Reading a nanobody interface on a Gp36 family phage protein

The surface this binder covers is a largely helical patch, with a short stretch of loop beside it, on a Gp36 family phage protein from Comamonadaceae. The binder is a nanobody of 113 residues, and the target sequence may represent one domain of the full protein.

Target sequence: MPYATPERFIESYGLEETVQLLTDEEKLLTAQLLKDAIAGTWTGSPSQEEKDAALSALGRFMRKLETQSNVMDGYLRPAVVLPLSTEDANAGTLEECCLALTRCALSDDSDNSTEQMASCCKDWRSWLRDIANGKVKLAGANGQAVPQSGGTRTGQSKTMYQWPGHGMGTWRGRP

Starting nanobody: EVQLVESGGGVVQPGGSLRLSCVASRITPILLIRAWYRQTPGNQRDWLATIFSSGITNYADSVKGRFTVSRDNAKNTVYLQMNSLRPEDTALYYCRDFDFGYWGQGTLVTVSS

Modelled complex:
Amino acid sequence: MPYATPERFIESYGLEETVQLLTDEEKLLTAQLLKDAIAGTWTGSPSQEEKDAALSALGRFMRKLETQSNVMDGYLRPAVVLPLSTEDANAGTLEECCLALTRCALSDDSDNSTEQMASCCKDWRSWLRDIANGKVKLAGANGQAVPQSGGTRTGQSKTMYQWPGHGMGTWRGRP
Amino acid sequence: EVQLVESGGGVVQPGGSLRLSCVASRITPILLIRAWYRQTPGNQRDWLATIFSSGITNYADSVKGRFTVSRDNAKNTVYLQMNSLRPEDTALYYCRDFDFGYWGQGTLVTVSS
């Protein structure tokens, strides 16, 4: 459903930053509480207030991933048949875009923005706009352009476009 | 506006079973994290169980093994199956979402001999 997950966000940006982006005024959220909420089980004996804070943080986190995926779909829909197949959705660039946009949205909400984050998100939004306008075609899992919407599907380009952002890595190979 | 509606409460004898439902309105997006709570008079709401959109669940020790939470994403509904009910389980039962932080109005469960 969303193009990215909490686990992949933590792999990309680290647990400490993720906790900082999700911390509310009561400052109850810890790294362990967030990990436990994601895993669906509690270690130690956290108070009910700590559990509720962790679940609220995770709810905001997952909702933001969903919202940013819906924003991305708004750009994709003029050019791309949605929903994408699982294989095409997992081709990697959409995940990286979703992670970046979510980081920016969480940073804005928590007053933790940087110029580097904002610039990165402007680049990803430009990339999405280029897909919406037909200037860039999104490559699918087989290396061909994903099915196009609103027009003819004949004569599709076979080229793999260079995408902004980092290449996909495993969580072990990426900090 | 998110609206959560619990149903399925009633009167049951000790050892009995009930199944509670919590439906989100059809205009609500699929809620990703939902939980069940209960409240007795003069006390705060106690957490019972949480269910994620993935199907992962966790439970309070007081109900583990007796209560089961499940979900039907197509109906945007969560369920609480309550077995081996005890008089201590008498309470007003609430569902909650953690996506937006809304609560249902509650459904009363009474376990009496």

Residues are numbered sequentially along each chain, not by an antibody scheme. All structures and binding outcomes here come from computation, and none is measured.

At the start, the binder's CDR1 loop lies over the target's Leu58, Met62 and Arg63. In CDR2, Phe52 rests on target Leu55 and Leu58, while Asn58 hydrogen-bonds to the backbone of target Gly40. From CDR3, Arg96 and Asp99 form salt bridges with target Asp52 and Arg63 respectively, and Phe98 and Phe100 lie against the helix. The binder's framework adds a hydrogen bond from Tyr37 to target Asp52, and Trp47 leans on target Gln48.

Each variant carries one mutation in the nanobody and is compared with the working design, the best one found up to that point.

1. Problem: What does T50D, which puts a negative charge in CDR2, do to the starting design? Solution: The variant is predicted to bind far worse. Binder Thr50 only grazes target Leu55, and with aspartate there the complex has no reliable modelled arrangement. A carboxylate may be costly beside a hydrophobic side chain, though there are no new contacts to inspect. The starting design stays.

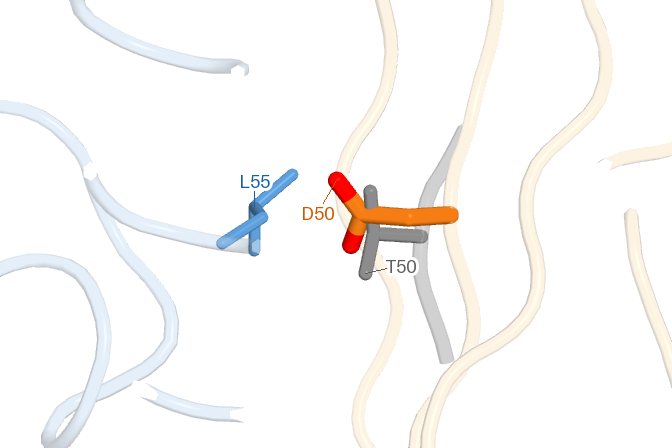
Mutation T50D beside target Leu55, with the old side chain in gray, the new one in orange and target residues in blue. The close-ups each come from a single predicted structure, whose polar contacts are dashed; a bond that most other predictions lack is treated as absent in the text.

2. Problem: How does the design fare with R34M, trading a charged CDR1 residue for a neutral one? Solution: It is expected to be a stronger binder. Neither Arg34 nor Met34 keeps a consistent contact with the target, so the contacts do not explain the gain. An indirect effect on the loop's shape or local charge is possible. Met34 enters the working design.

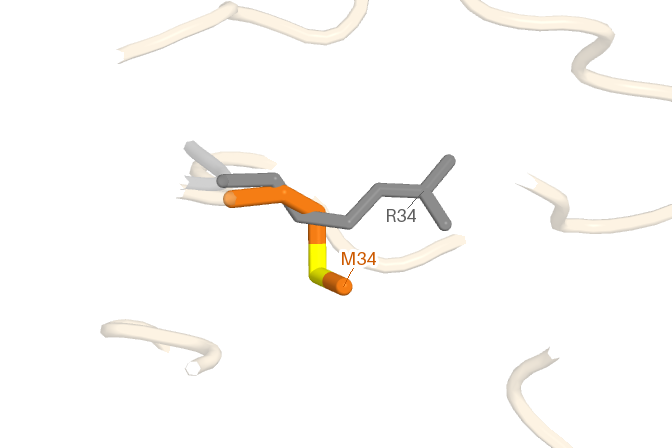
Mutation R34M, with no target residue near enough to be drawn.

3. Problem: Does it matter if I33V shortens a CDR1 side chain by one carbon? Solution: The variant is a much poorer predicted binder. In the working design, Ile33 sits against target Leu58, Gly59 and Met62. Valine keeps the last two but misses Leu58, while binder Trp47 gains a backbone hydrogen bond to target Gln48. Isoleucine's extra reach probably helps fill this hydrophobic stretch, and it is retained.

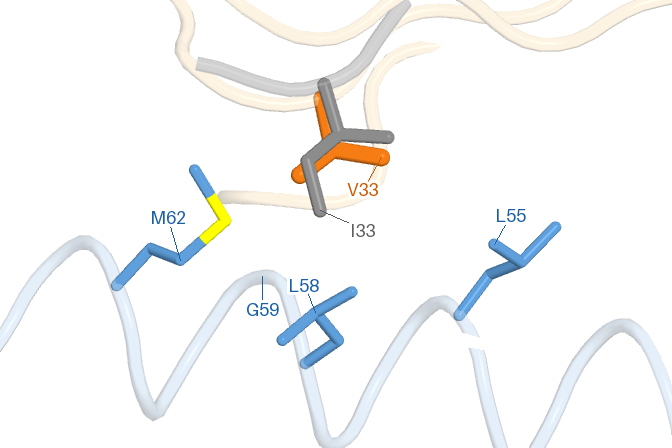
Mutation I33V with target Leu55, Leu58, Gly59 and Met62.

4. Problem: What follows from D99E, which lengthens an acidic residue in CDR3? Solution: The mutation is predicted to be harmful. Glu99 preserves the salt bridge that Asp99 makes with target Arg63 and also lies against that arginine, but binder Phe100 loses its own contact with it. The longer side chain may disturb how the loop fits around Arg63. Asp99 stays.

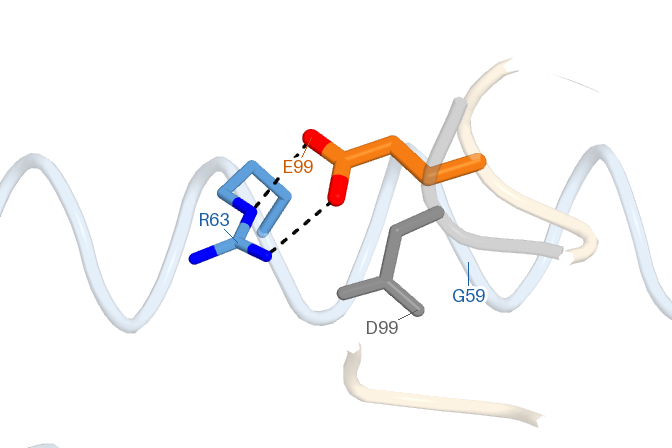
Mutation D99E with target Gly59 and Arg63.

5. Problem: What happens when L32P places a proline in CDR1? Solution: Predicted binding is far worse. Leu32 touches target Met62 and Arg63, whereas proline reaches only Met62, and the backbone hydrogen bond from binder Ile30 to Arg63 disappears. New contacts from binder Ile33 to target Leu55, and from binder Phe52 to target Ala37 and Gly40, do not compensate. Proline is short and restricts the backbone, which may loosen the loop's hold on Arg63. The mutation is dropped.

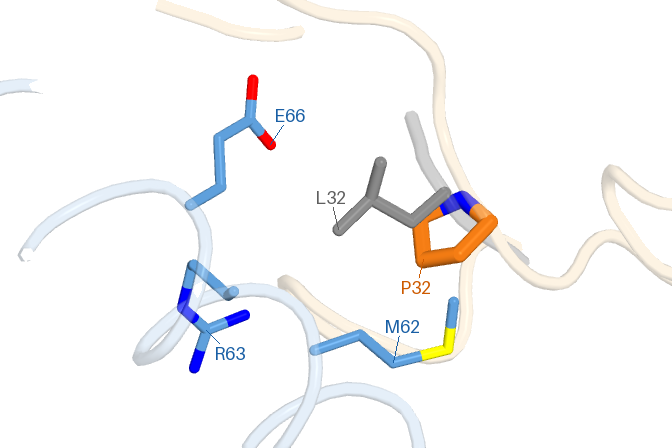
Mutation L32P with target Met62, Arg63 and Glu66.

6. Problem: What is the effect of L31Y, an aromatic ring at the neighbouring CDR1 position? Solution: This variant is expected to be a much weaker binder. Leu31 hardly meets target Arg63, yet tyrosine leaves the nanobody without a dependable predicted placement. The leucine might support the loop's shape, but its slight contact cannot explain so large a loss. Leu31 is kept.

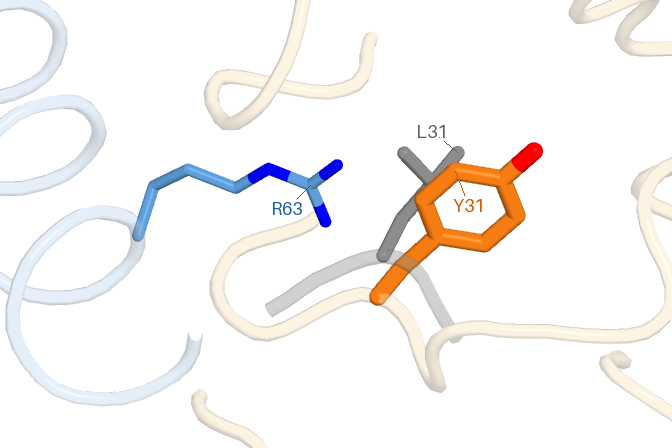
Mutation L31Y beside target Arg63.

7. Problem: What comes of F52Y, which adds a hydroxyl to a CDR2 ring? Solution: The variant is predicted to bind better. In the working design, binder Phe52 lies on target Leu58 and Met62. Tyr52 instead rests on target Gly40 and hydrogen-bonds to the backbone of target Ala37. The hydroxyl plausibly anchors the ring through a polar link that phenylalanine cannot make. Tyr52 joins Met34 in the working design.

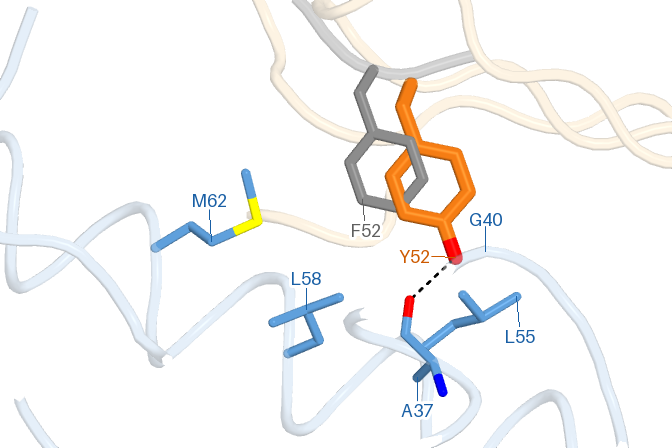
Mutation F52Y with target Ala37, Gly40, Leu55, Leu58 and Met62.

8. Problem: With Tyr52 in place, how does the CDR3 mutation D99E fare? Solution: It is predicted to be very harmful. The salt bridge to target Arg63 survives, and glutamate adds close contact with target Gly59 and Arg63, so no lost contact accounts for the result. Taken together, the two glutamate variants suggest that this site depends on side-chain length as well as charge. Asp99 remains.

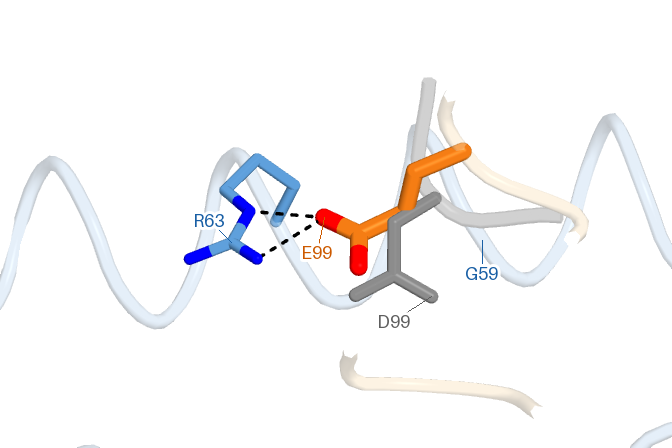
Mutation D99E with target Gly59 and Arg63.

9. Problem: How does the design respond to L32F, a larger hydrophobic residue in CDR1? Solution: The variant is a better predicted binder. Phe32 keeps leucine's contacts with target Met62 and Arg63 and extends to Glu66. Next door, binder Ile33 exchanges target Met62 for Leu55. A broad ring probably suits this part of the helix because even its charged residues have carbon-rich stems to cover. Phe32 is carried forward with Met34 and Tyr52.

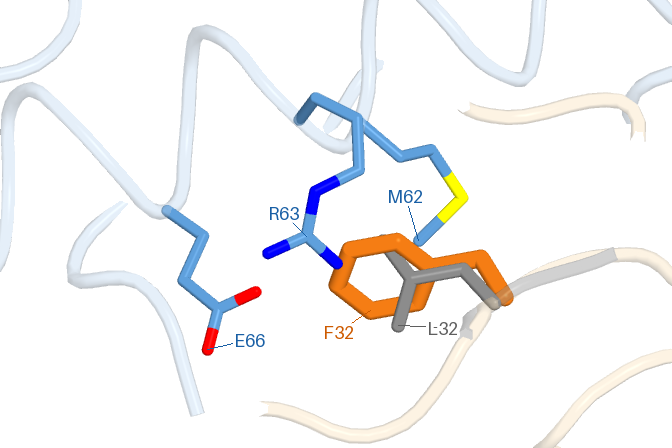
Mutation L32F with target Met62, Arg63 and Glu66.

10. Problem: What does F98M, replacing a CDR3 ring with a flexible chain, do? Solution: The variant is predicted to bind much worse. Phe98 spans target Asp52, Leu55 and Ser56, and methionine no longer reaches Asp52. Elsewhere, binder Ile33 leaves target Leu55 and binder Tyr52 meets target Leu58. Binder Trp47 moves onto target Trp42, and its packing against target Gln48 gives way to a backbone hydrogen bond. These shifts suggest that the flat ring helps seat the whole nanobody. Phe98 stays.

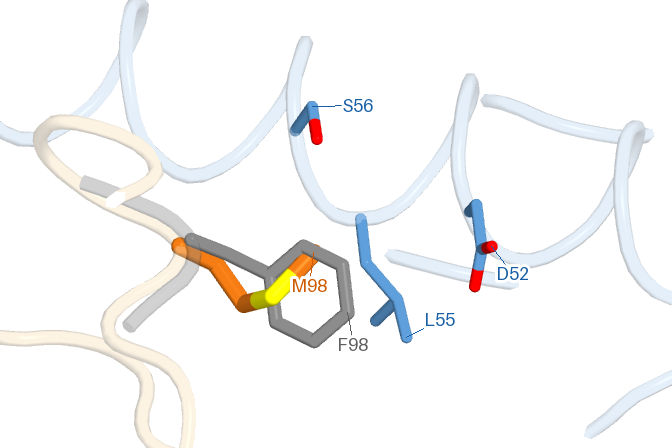
Mutation F98M with target Asp52, Leu55 and Ser56.

11. Problem: What is the result of I27V, which trims a side chain early in CDR1? Solution: The mutation is predicted to be harmless, leaving the design about level. Neither residue has a lasting contact with the target, which may be why the same swap matters so much less here than at binder position 33. With nothing gained, the working design keeps Ile27.

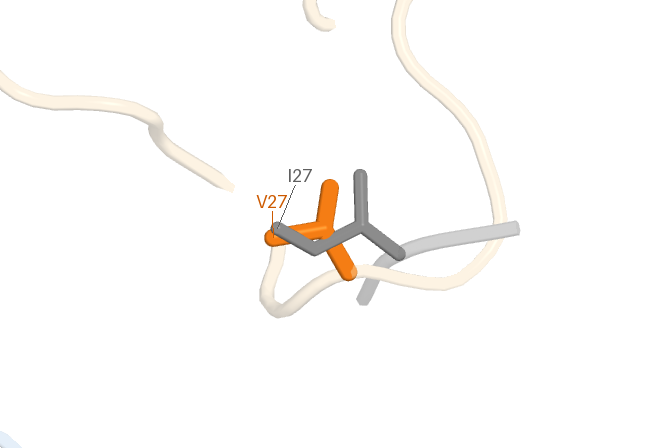
Mutation I27V, with no target residue close enough to appear.

12. Problem: How does F32T, a small polar residue in CDR1, compare? Solution: It is expected to give a weaker binder. Threonine touches only target Met62, giving up phenylalanine's contacts with Arg63 and Glu66. Along with the proline and leucine results, this suggests that the position rewards a side chain large enough to extend along the helix. Phe32 is retained.

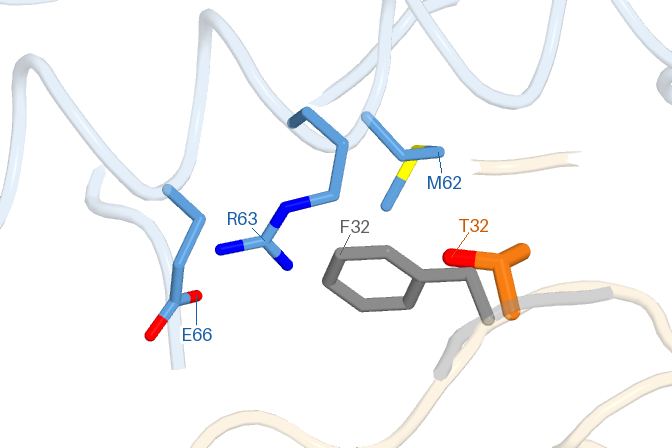
Mutation F32T with target Met62, Arg63 and Glu66.

13. Problem: What happens when Y52V puts a short, branched residue in CDR2? Solution: The variant is a far poorer predicted binder. Tyr52 hydrogen-bonds to the backbone of target Ala37 and now lies on target Gly40 and Leu55. Valine loses all of this and touches target Met62 instead, while binder Ile33 slips from target Leu55 to Gly59 and Met62. The site seems to need both the ring's reach and its hydroxyl. Tyr52 stays.

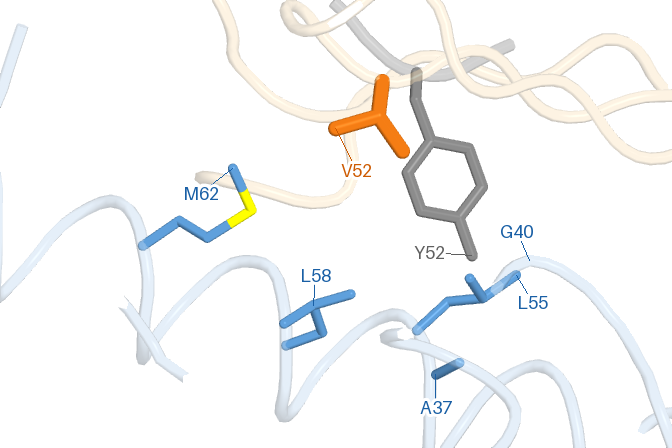
Mutation Y52V with target Ala37, Gly40, Leu55, Leu58 and Met62.

14. Problem: What is the effect of F100L, an aromatic-to-aliphatic swap in CDR3? Solution: The variant is predicted to bind worse. Phe100 lies against target Arg63, whereas leucine makes no persistent contact with the target. Aromatic faces often pair well with arginine's flat, charged end, and leucine probably lacks the shape and reach to substitute. Phe100 is kept.

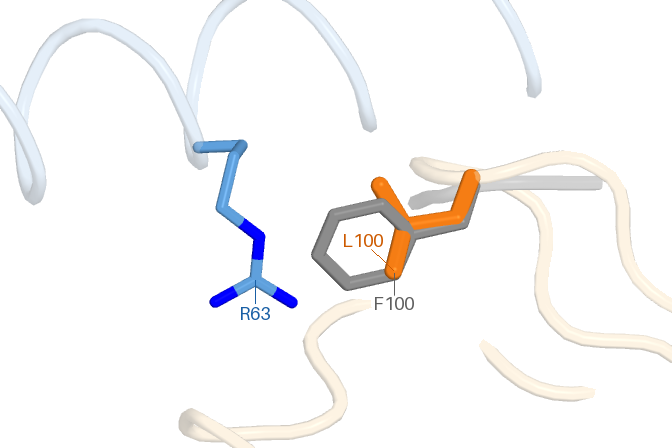
Mutation F100L beside target Arg63.

15. Problem: What does I56K, introducing a positive charge in CDR2, change? Solution: Predicted binding is about the same. Binder Ile56 touches target Gly40, and lysine keeps that contact while adding target Ala39. Its carbon chain may stand in for isoleucine while the charge stays in water. The added contact brings no clear benefit, so Ile56 remains.

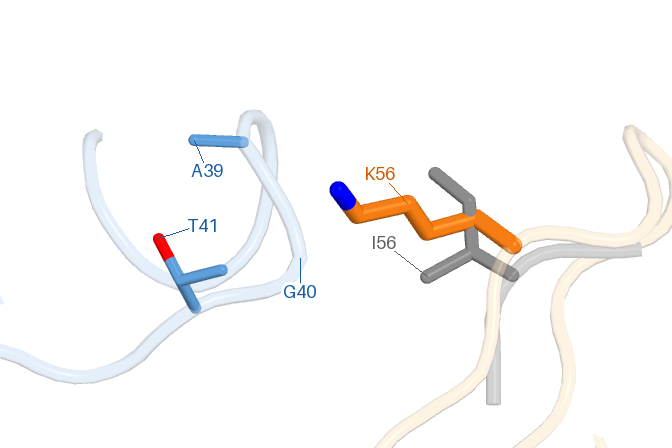
Mutation I56K with target Ala39, Gly40 and Thr41.

16. Problem: How does a ring fare at that CDR2 position, in I56F? Solution: This variant is expected to be a weaker binder. Phenylalanine touches target Gly40 just as isoleucine does, so the contacts leave the loss unexplained. Since flexible lysine is tolerated, a rigid ring may simply be harder to fit beside the target's loop. The working design is unchanged.

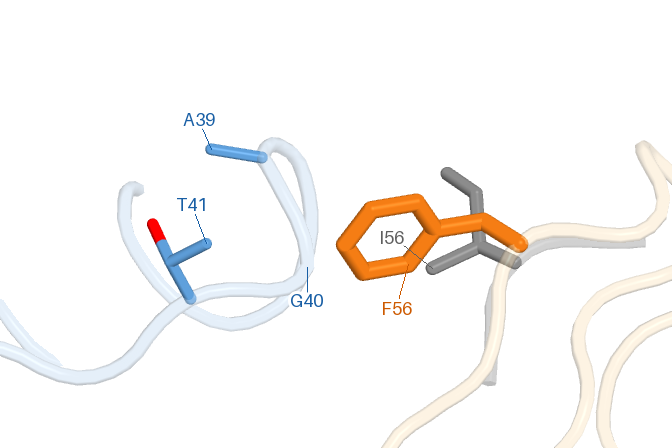
Mutation I56F with target Ala39, Gly40 and Thr41.

17. Problem: What does T50D do in CDR2 now that Met34, Tyr52 and Phe32 are present? Solution: The mutation is predicted to be harmful. Where threonine only brushes target Leu55, aspartate presses against it. Binder Arg45 and Trp47 gain backbone hydrogen bonds to target Gln48, and binder Tyr52 gains contact with target Leu58. Even so, a charge against leucine probably costs more than these repay, in keeping with the earlier aspartate variant. Thr50 stays.

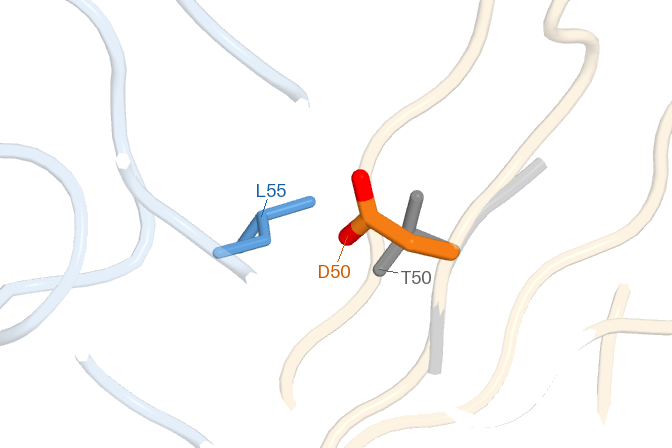
Mutation T50D beside target Leu55.

18. Problem: What follows from F98D, which puts an acid in place of a CDR3 ring? Solution: The variant is predicted to bind far worse. Phe98 covers target Asp52, Leu55 and Ser56, but with aspartate no trustworthy bound arrangement emerges. The mutation removes the ring that methionine also fails to replace, and it may add repulsion from target Asp52. Phe98 is retained.

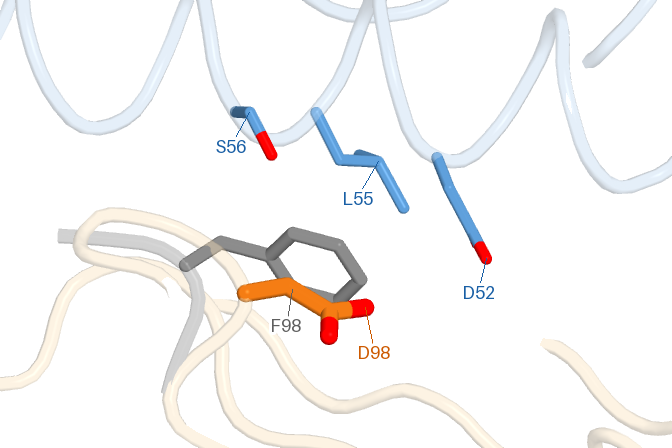
Mutation F98D, overlaid on the working design's pose, with target Asp52, Leu55 and Ser56.

The best design overall is variant 9, which carries R34M, F52Y and L32F. It is predicted to bind far better than the starting nanobody, and its interface is modelled with confidence.

Final nanobody: EVQLVESGGGVVQPGGSLRLSCVASRITPILFIMAWYRQTPGNQRDWLATIYSSGITNYADSVKGRFTVSRDNAKNTVYLQMNSLRPEDTALYYCRDFDFGYWGQGTLVTVSS

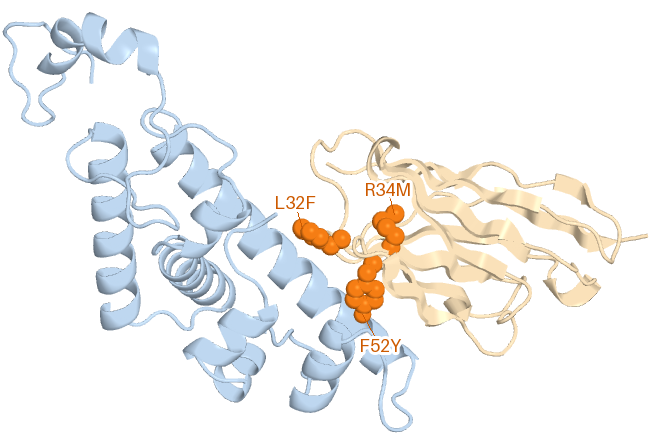
The final complex, with the target in pale blue, the binder in pale orange and the side chains that differ from the start as orange spheres.

For this target, the predictions favor well-fitted hydrophobic and aromatic side chains along the helix from Asp52 to Glu66. On the binder, that means phenylalanine at 32 across target Met62, Arg63 and Glu66, isoleucine at 33 against target Leu55 and Leu58, and phenylalanine at 98 over target Asp52, Leu55 and Ser56. Target Arg63 is best served by the short acid Asp99 together with the ring of Phe100, with the backbone of binder Ile30 adding a hydrogen bond.

Toward the target's loop, the predictions favor tyrosine at binder position 52, where it reaches the backbone of target Ala37. Methionine is preferred to arginine at binder position 34, for reasons the contacts do not reveal. Binder Tyr37 and Arg96 engage target Asp52 in the final model, and binder Asn58 engages target Gly40, but these positions are never varied, so their importance is untested.

The computed results argue against smaller side chains at binder positions 32, 33, 52, 98 and 100, aspartate near target Leu55 at 50 or 98, and a longer acid at 99. Rings are not welcome everywhere, as tyrosine at 31 and phenylalanine at 56 show. Valine at 27 and lysine at 56 are tolerated, but neither improves predicted binding.